The target is the eukaryotic lysosomal protein NCU-G1, or possibly one domain of it. Its binding site is a mostly helical surface where hydrophobic side chains lie among charged ones, and the starting design is a helical minibinder of 70 residues.

Target sequence: MSKLSKEFTEKCKKFFEVNHETRDKLQSCIEENVNSDVNKRCKTLKSDYLFAISQTFCLPEYEAGVKCQKAAGDEWASRCFNENTVVGQCLEVTLKKLYRYGLENHTKNPNALPKKAEK

Starting binder sequence: SEGLSPEELFEALGEATDRSERDPGISPGARADRINRRLDAIFLSDRLRRHPESPEAREAVVRALRRFMQ

A model of the two together, with the target as the first chain:
Amino acid sequence: MSKLSKEFTEKCKKFFEVNHETRDKLQSCIEENVNSDVNKRCKTLKSDYLFAISQTFCLPEYEAGVKCQKAAGDEWASRCFNENTVVGQCLEVTLKKLYRYGLENHTKNPNALPKKAEK
Amino acid sequence: SEGLSPEELFEALGEATDRSERDPGISPGARADRINRRLDAIFLSDRLRRHPESPEAREAVVRALRRFMQ
Repeated sequence: MSKLSKEFTEKCKKFFEVNHETRDKLQSCIEENVNSDVNKRCKTLKSDYLFAISQTFCLPEYEAGVKCQKAAGDEWASRCFNENTVVGQCLEVTLKKLYRYGLENHTKNPNALPKKAEK
Repeated sequence: SEGLSPEELFEALGEATDRSERDPGISPGARADRINRRLDAIFLSDRLRRHPESPEAREAVVRALRRFMQ
């Protein structure tokens, strides 16, 4: 397994420092709703977190999507299909890397603190 | 799934999300579902990693694995 790049790892550190409140809220929502429909109950928090991820790790793709959506108005779903696909592809790659980052850097994850603090 | 170590569960969970990536003709809705699964995997694995002795954290990962492998 190849290591994550130094550039990606440094971007993750800044991302978690800046977005730790949003991540903490989502983590609490998931834990409070583990025996029910997490997707329905935590939908807004998931969306907020995914937008933060796309703004940090997929900024050009995100900006192109926003620009297209503004231009297309109510027709955005059909007129911005390619832009939305590119954002989605970038998000899939990014989330795969974030999963690996978490496994390698658990003690450095700022959202690990509520139940057992890590330094 | 029963009897797997947390490390084995984490590997299985990552592979289950990767398996769904190999569908080349994915629709926008199916892609959104894969993105949601990967986000869930991040949070569920983080919880189990912080609390490896928790039956609740372990069961959440096992349940997610069953969903993802269908």

Every structure and binding effect described here is predicted by computation, not measured. Each round makes one or more substitutions in the current lead, the best binder so far, and is judged against it.

What happens on changing arginine 50 to tyrosine? This second-helix residue of the binder forms a salt bridge with target Glu31 and rests against target His106.

Prediction: The effect is strongly negative, and the starting design remains the lead. The variant has no reliable placement on the target, so its contacts cannot be read. A bulky, rigid ring may fit poorly here.

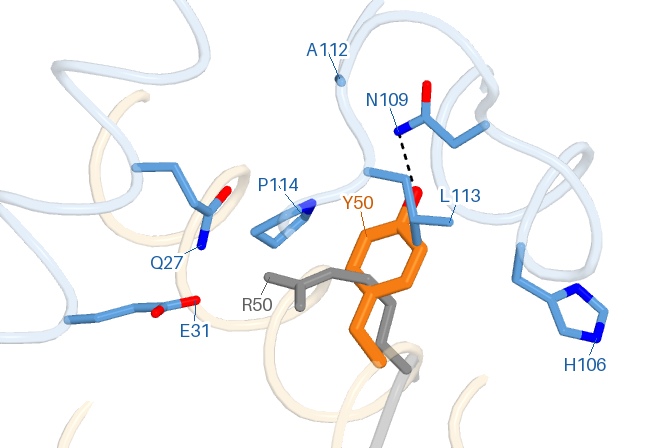
Arginine 50 to tyrosine near target Gln27, Glu31 and His106, with the old side chain gray, the new one orange and target residues blue. Dashes in these pictures mark polar contacts in a single prediction; only those that persist from model to model count as bonds in the text.

What about threonine 17 to methionine, in the binder's first helix, where the threonine makes no lasting contact with the target?

Prediction: Binding is improved, and this variant becomes the current lead. Met17 lies against target Lys96 and Tyr99, while binder Arg38 gains a hydrogen bond to the backbone of target Glu92. The longer, flexible side chain probably reaches nonpolar surface that threonine cannot.

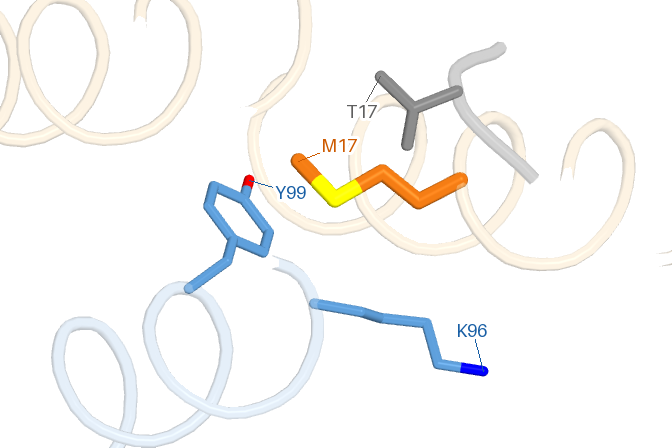
Threonine 17 to methionine, with target Lys96 and Tyr99.

Binder Phe43, in the second helix, nestles among target Arg23, Leu26, Gln27, Ile30 and Tyr49. What follows from phenylalanine 43 to glutamate?

Prediction: A large loss results, and the lead stays. Glu43 forms a salt bridge with target Arg23 and a hydrogen bond to Gln27, and the binder shifts position. These polar links apparently cannot replace a ring filling a largely hydrophobic pocket.

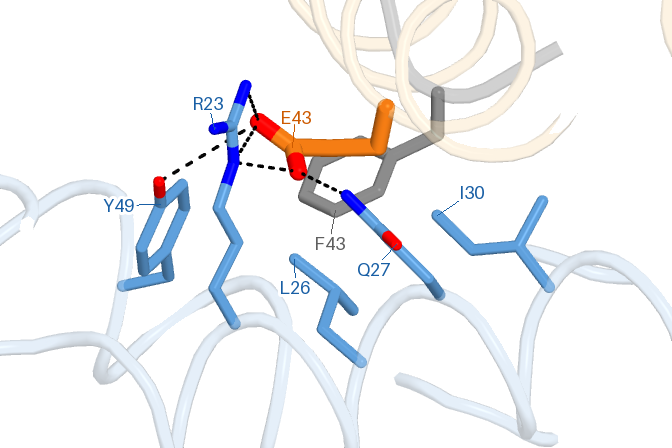
Phenylalanine 43 to glutamate, with target Arg23, Leu26, Gln27, Ile30 and Tyr49.

How does arginine 31 to histidine fare? Early in the binder's second helix, the arginine touches target Gly88 and forms a salt bridge with Glu92.

Prediction: The substitution is neutral and is not kept. His31 hydrogen-bonds to target Glu92 and touches Thr85, Gly88 and Gln89, while nearby binder residues add contacts. A hydrogen bond, with this extra packing, seems able to stand in for the salt bridge.

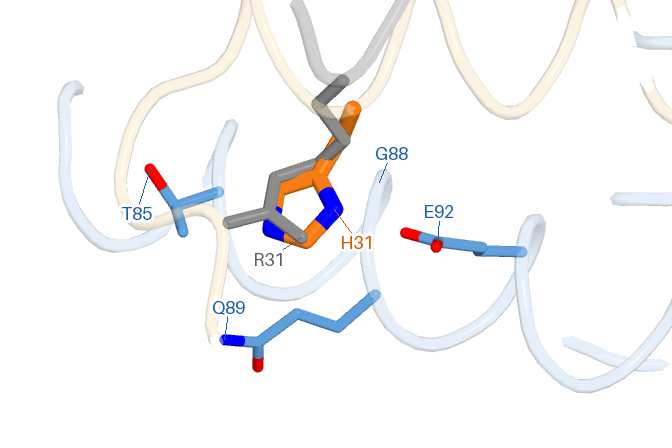
Arginine 31 to histidine, with target Thr85, Gly88, Gln89 and Glu92.

Midway along that helix, binder Leu39 sits against target Lys46, Tyr49 and Leu50. What does leucine 39 to lysine do?

Prediction: The variant binds far worse and is dropped. No dependable bound arrangement emerges. Lysine would likely bury a positive charge in a nonpolar patch, close to the target's own Lys46.

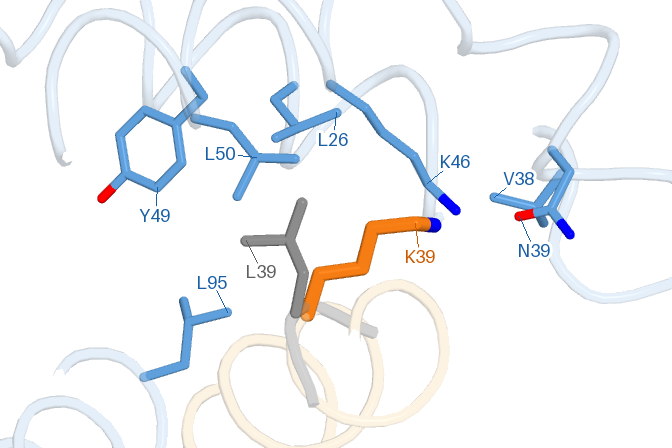
Leucine 39 to lysine, laid onto the earlier design's pose, with target Leu26, Lys46, Tyr49, Leu50 and Leu95.

What if leucine 13 to phenylalanine accompanies aspartate 18 to serine? In the binder's first helix, Leu13 touches target Tyr99, and Asp18 forms salt bridges with target Lys96 and Arg100.

Prediction: Binding is reduced, so neither is retained. Phe13 still meets target Tyr99, while Ser18 offers only a hydrogen bond to Lys96. Losing the charge pairing is a plausible cause, though the larger ring could also contribute.

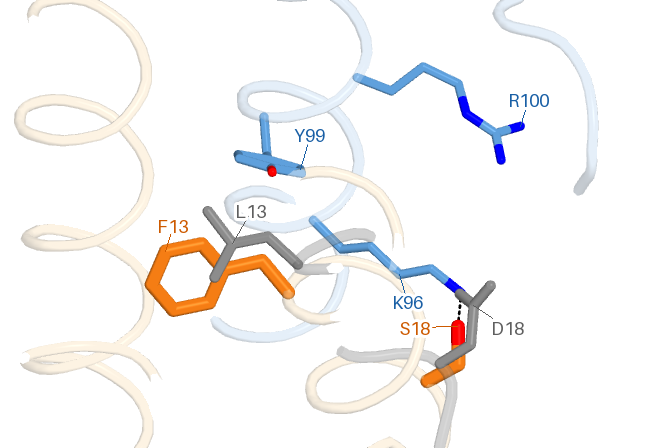
Leucine 13 to phenylalanine and aspartate 18 to serine, with target Lys96, Tyr99 and Arg100.

What comes of arginine 50 to glutamine, at the binder position that pairs with target Glu31?

Prediction: Binding is essentially unchanged, as is the lead. Gln50 only grazes target Gln27. The salt bridge therefore looks dispensable, which suggests that the earlier loss with tyrosine stems from the ring itself.

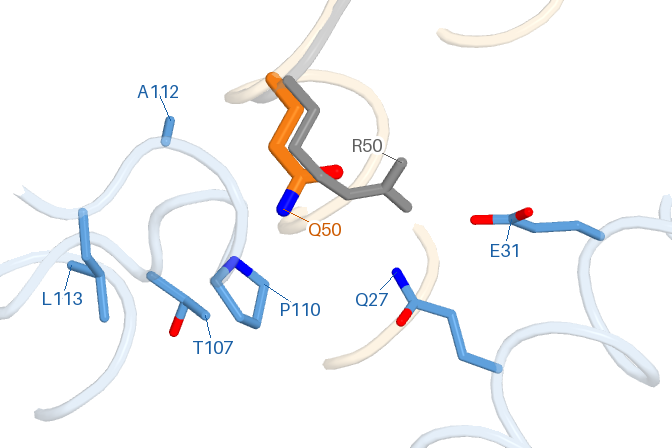
Arginine 50 to glutamine, with target Gln27, Glu31 and Thr107.

Binder Asp46, in the second helix, forms a salt bridge with target Arg23. What is the effect of aspartate 46 to methionine?

Prediction: There is no clear gain or loss, and the aspartate stays. Met46 touches target Pro110 instead. Either this nonpolar contact offsets the missing salt bridge, or neither matters much.

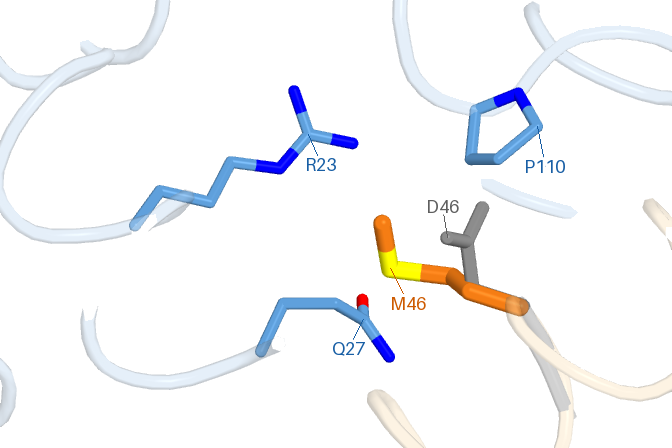
Aspartate 46 to methionine, with target Arg23, Gln27 and Pro110.

How does isoleucine 42 to glutamate combine with arginine 50 to serine? Binder Ile42, in the second helix, contacts target Leu95, Leu98 and Tyr99, while Arg50 pairs with target Glu31.

Prediction: The pair is deleterious and is set aside. Glu42 forms a salt bridge with target Arg23, Ser50 touches target Lys108, and binder Arg49 loses its packing against target His106. Since position 50 tolerates glutamine, the lost hydrophobic contacts at 42 are the likelier cause, but neither substitution is tested alone.

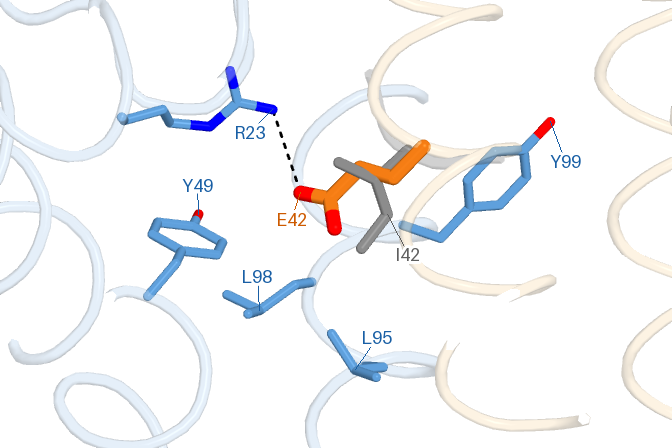
Isoleucine 42 to glutamate, with target Arg23, Tyr49, Leu95, Leu98 and Tyr99.

What about alanine 41 to tyrosine, where the binder's second helix just brushes target Tyr99?

Prediction: The effect is neutral, and the lead stands. Tyr41 scarcely reaches target Tyr99 either. Binder Ser45 gains contact with that ring, while binder Asn36 loses a hydrogen bond to target Lys46. The added bulk probably points away from the interface.

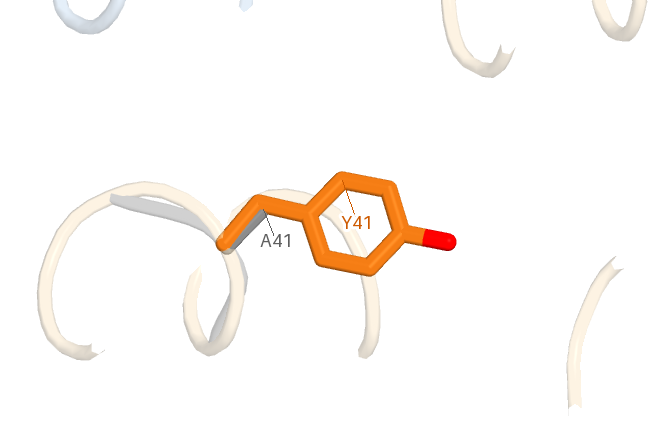
Alanine 41 to tyrosine, with no target residue close enough to be drawn.

What happens with arginine 49 to glycine plus arginine 50 to glycine? Late in the binder's second helix, these touch target His106 and pair with target Glu31, respectively.

Prediction: Binding is greatly reduced, and both arginines stay. Neither glycine keeps a stable contact with the target. Consecutive glycines may also loosen the helix, and their separate effects are unknown.

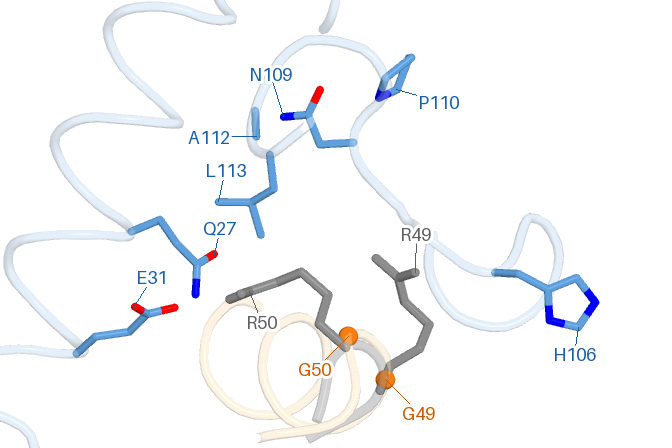
Arginine 49 to glycine and arginine 50 to glycine, with target Gln27, Glu31 and His106.

What of glycine 3 to aspartate, in the binder's opening loop, with valine 61 to phenylalanine, in its third helix? Neither original residue has a persistent contact with the target.

Prediction: The pair is beneficial, and both substitutions enter the current lead. Neither new residue engages the target. Elsewhere, binder Arg31 gains contact with target Gln89, Leu39 replaces Ile35 against target Leu95, and Asn36 loses its hydrogen bond to target Lys46. These contacts do not explain the gain, which may arise within the binder's own fold.

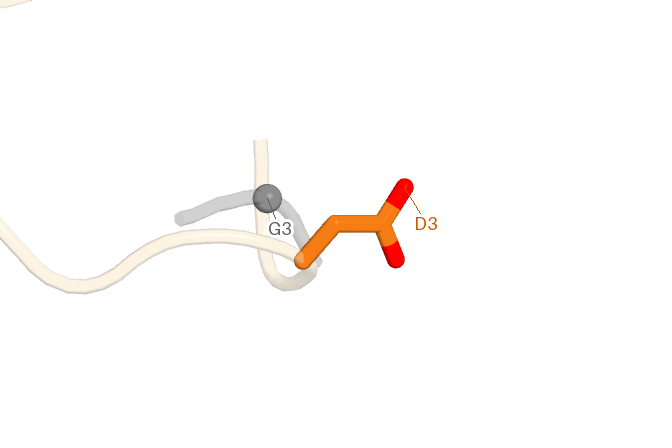
Glycine 3 to aspartate, with no target residue close enough to be drawn.

Binder Arg34, in the second helix, also forms a salt bridge with target Glu92. How does arginine 34 to serine fare?

Prediction: The variant binds about as well and is not adopted. Ser34 hydrogen-bonds to target Glu92, while binder Glu21 loses packing against target Lys96 and Arg49 loses a hydrogen bond to the target's His106 backbone. A small polar partner seems sufficient here, perhaps because binder Arg31 still supplies a charge.

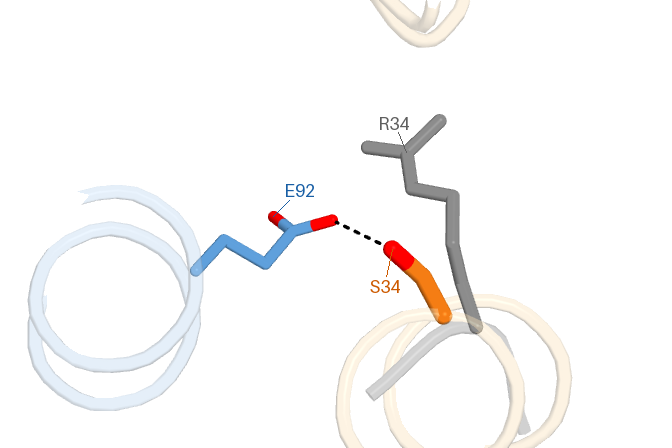
Arginine 34 to serine, with target Glu92.

What does arginine 31 to phenylalanine do? The binder's arginine now lies along target Gly88, Gln89 and Glu92, forming a salt bridge with the glutamate.

Prediction: The effect is negative, so the arginine stays. Phe31 touches the same residues but offers target Glu92 no polar partner. Histidine, which can hydrogen-bond, is tolerated, so polarity probably matters more than charge.

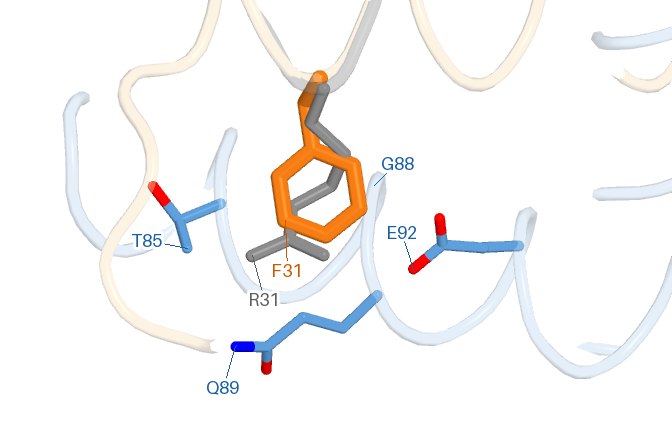
Arginine 31 to phenylalanine, with target Thr85, Gly88, Gln89 and Glu92.

What follows from glutamate 21 to methionine with asparagine 36 to tyrosine? Binder Glu21, in the first helix, forms a salt bridge with target Lys96, and Asn36, in the second, skims target Asn39 and Lys46.

Prediction: Binding is about the same, and the lead holds. Met21 touches target Glu92, Val93 and Lys96, and Tyr36 lies against target Lys46 and Leu50. The new packing may be offset by lost contacts, including the salt bridge from binder Asp18 to target Arg100.

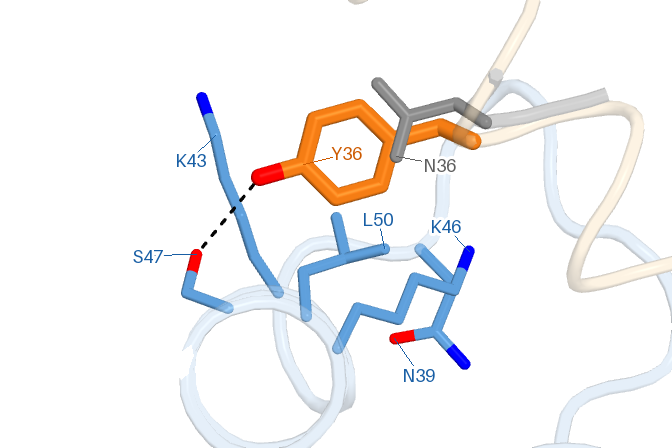
Asparagine 36 to tyrosine, with target Asn39, Lys43, Lys46, Ser47 and Leu50.

How about arginine 34 to tryptophan with leucine 39 to phenylalanine? Binder Arg34 pairs with target Glu92, and Leu39 sits among target Lys46, Tyr49, Leu50 and Leu95.

Prediction: The loss is large, and neither is carried forward. Trp34 hardly reaches target Glu92, and binder Arg38 loses packing there too. Phe39 keeps the leucine's partners and adds target Leu26. Crowding at 39, the lack of a good partner for the glutamate at 34, or both could be responsible.

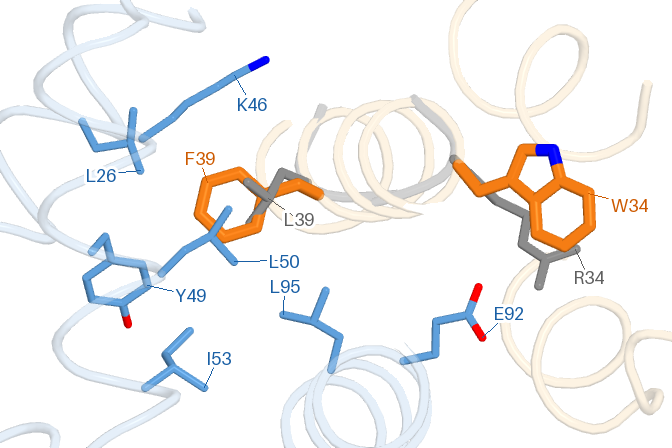
Arginine 34 to tryptophan and leucine 39 to phenylalanine, with target Leu26, Lys46, Tyr49, Leu50, Glu92 and Leu95.

What results from glutamate 7 to lysine with leucine 13 to lysine? In the binder's first helix, Glu7 has no regular target contact, while Leu13 rests on target Tyr99.

Prediction: The combination is strongly deleterious and is discarded. Lys7 remains out of contact and Lys13 still touches target Tyr99, but the binder shifts. Added positive charge may suit this helix poorly, since it faces target Lys96 and Arg100, though the two effects cannot be separated.

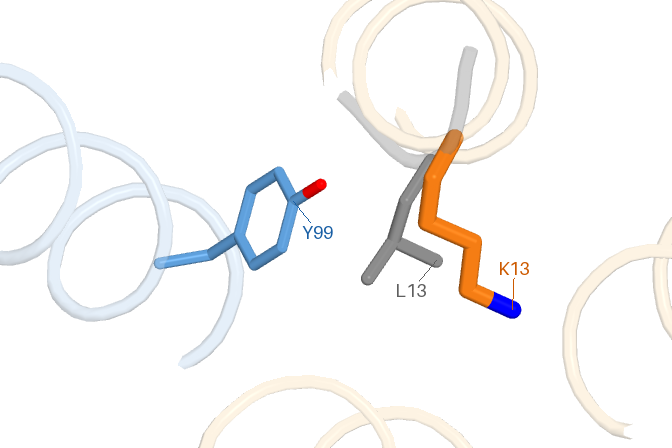
Leucine 13 to lysine, with target Tyr99.

The best design overall carries threonine 17 to methionine, glycine 3 to aspartate and valine 61 to phenylalanine. It is predicted to bind far better than the start, with a confidently modelled interface.

Final binder sequence: SEDLSPEELFEALGEAMDRSERDPGISPGARADRINRRLDAIFLSDRLRRHPESPEAREAFVRALRRFMQ

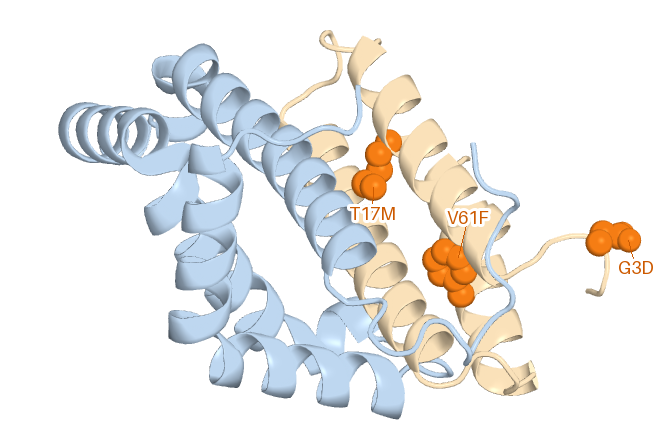
The whole final complex, with the target pale blue, the binder pale orange and side chains that differ from the start as orange spheres.

For this target, the predictions favor a hydrophobic center on the binder's second helix: Phe43 in the pocket by target Leu26, Ile30 and Tyr49, Leu39 against target Tyr49 and Leu50, and probably Ile42 against target Leu95 and Tyr99. On the first helix they favor Met17 reaching target Lys96 and Tyr99 and, less certainly, Leu13 beside it and an acidic residue at 18. Target Glu92 appears to want polar partners at binder positions 31 and 34, while the binder's salt bridges at 46 and 50 can each be given up. Asp3 and Phe61 are favored as a pair, for unclear reasons.

The predictions argue against charge at binder positions 39 and 43, phenylalanine at 31 and tyrosine at 50. From paired substitutions only, they also disfavor glutamate at 42, glycines at 49 and 50, large rings at 34 and 39, and lysines at 7 and 13.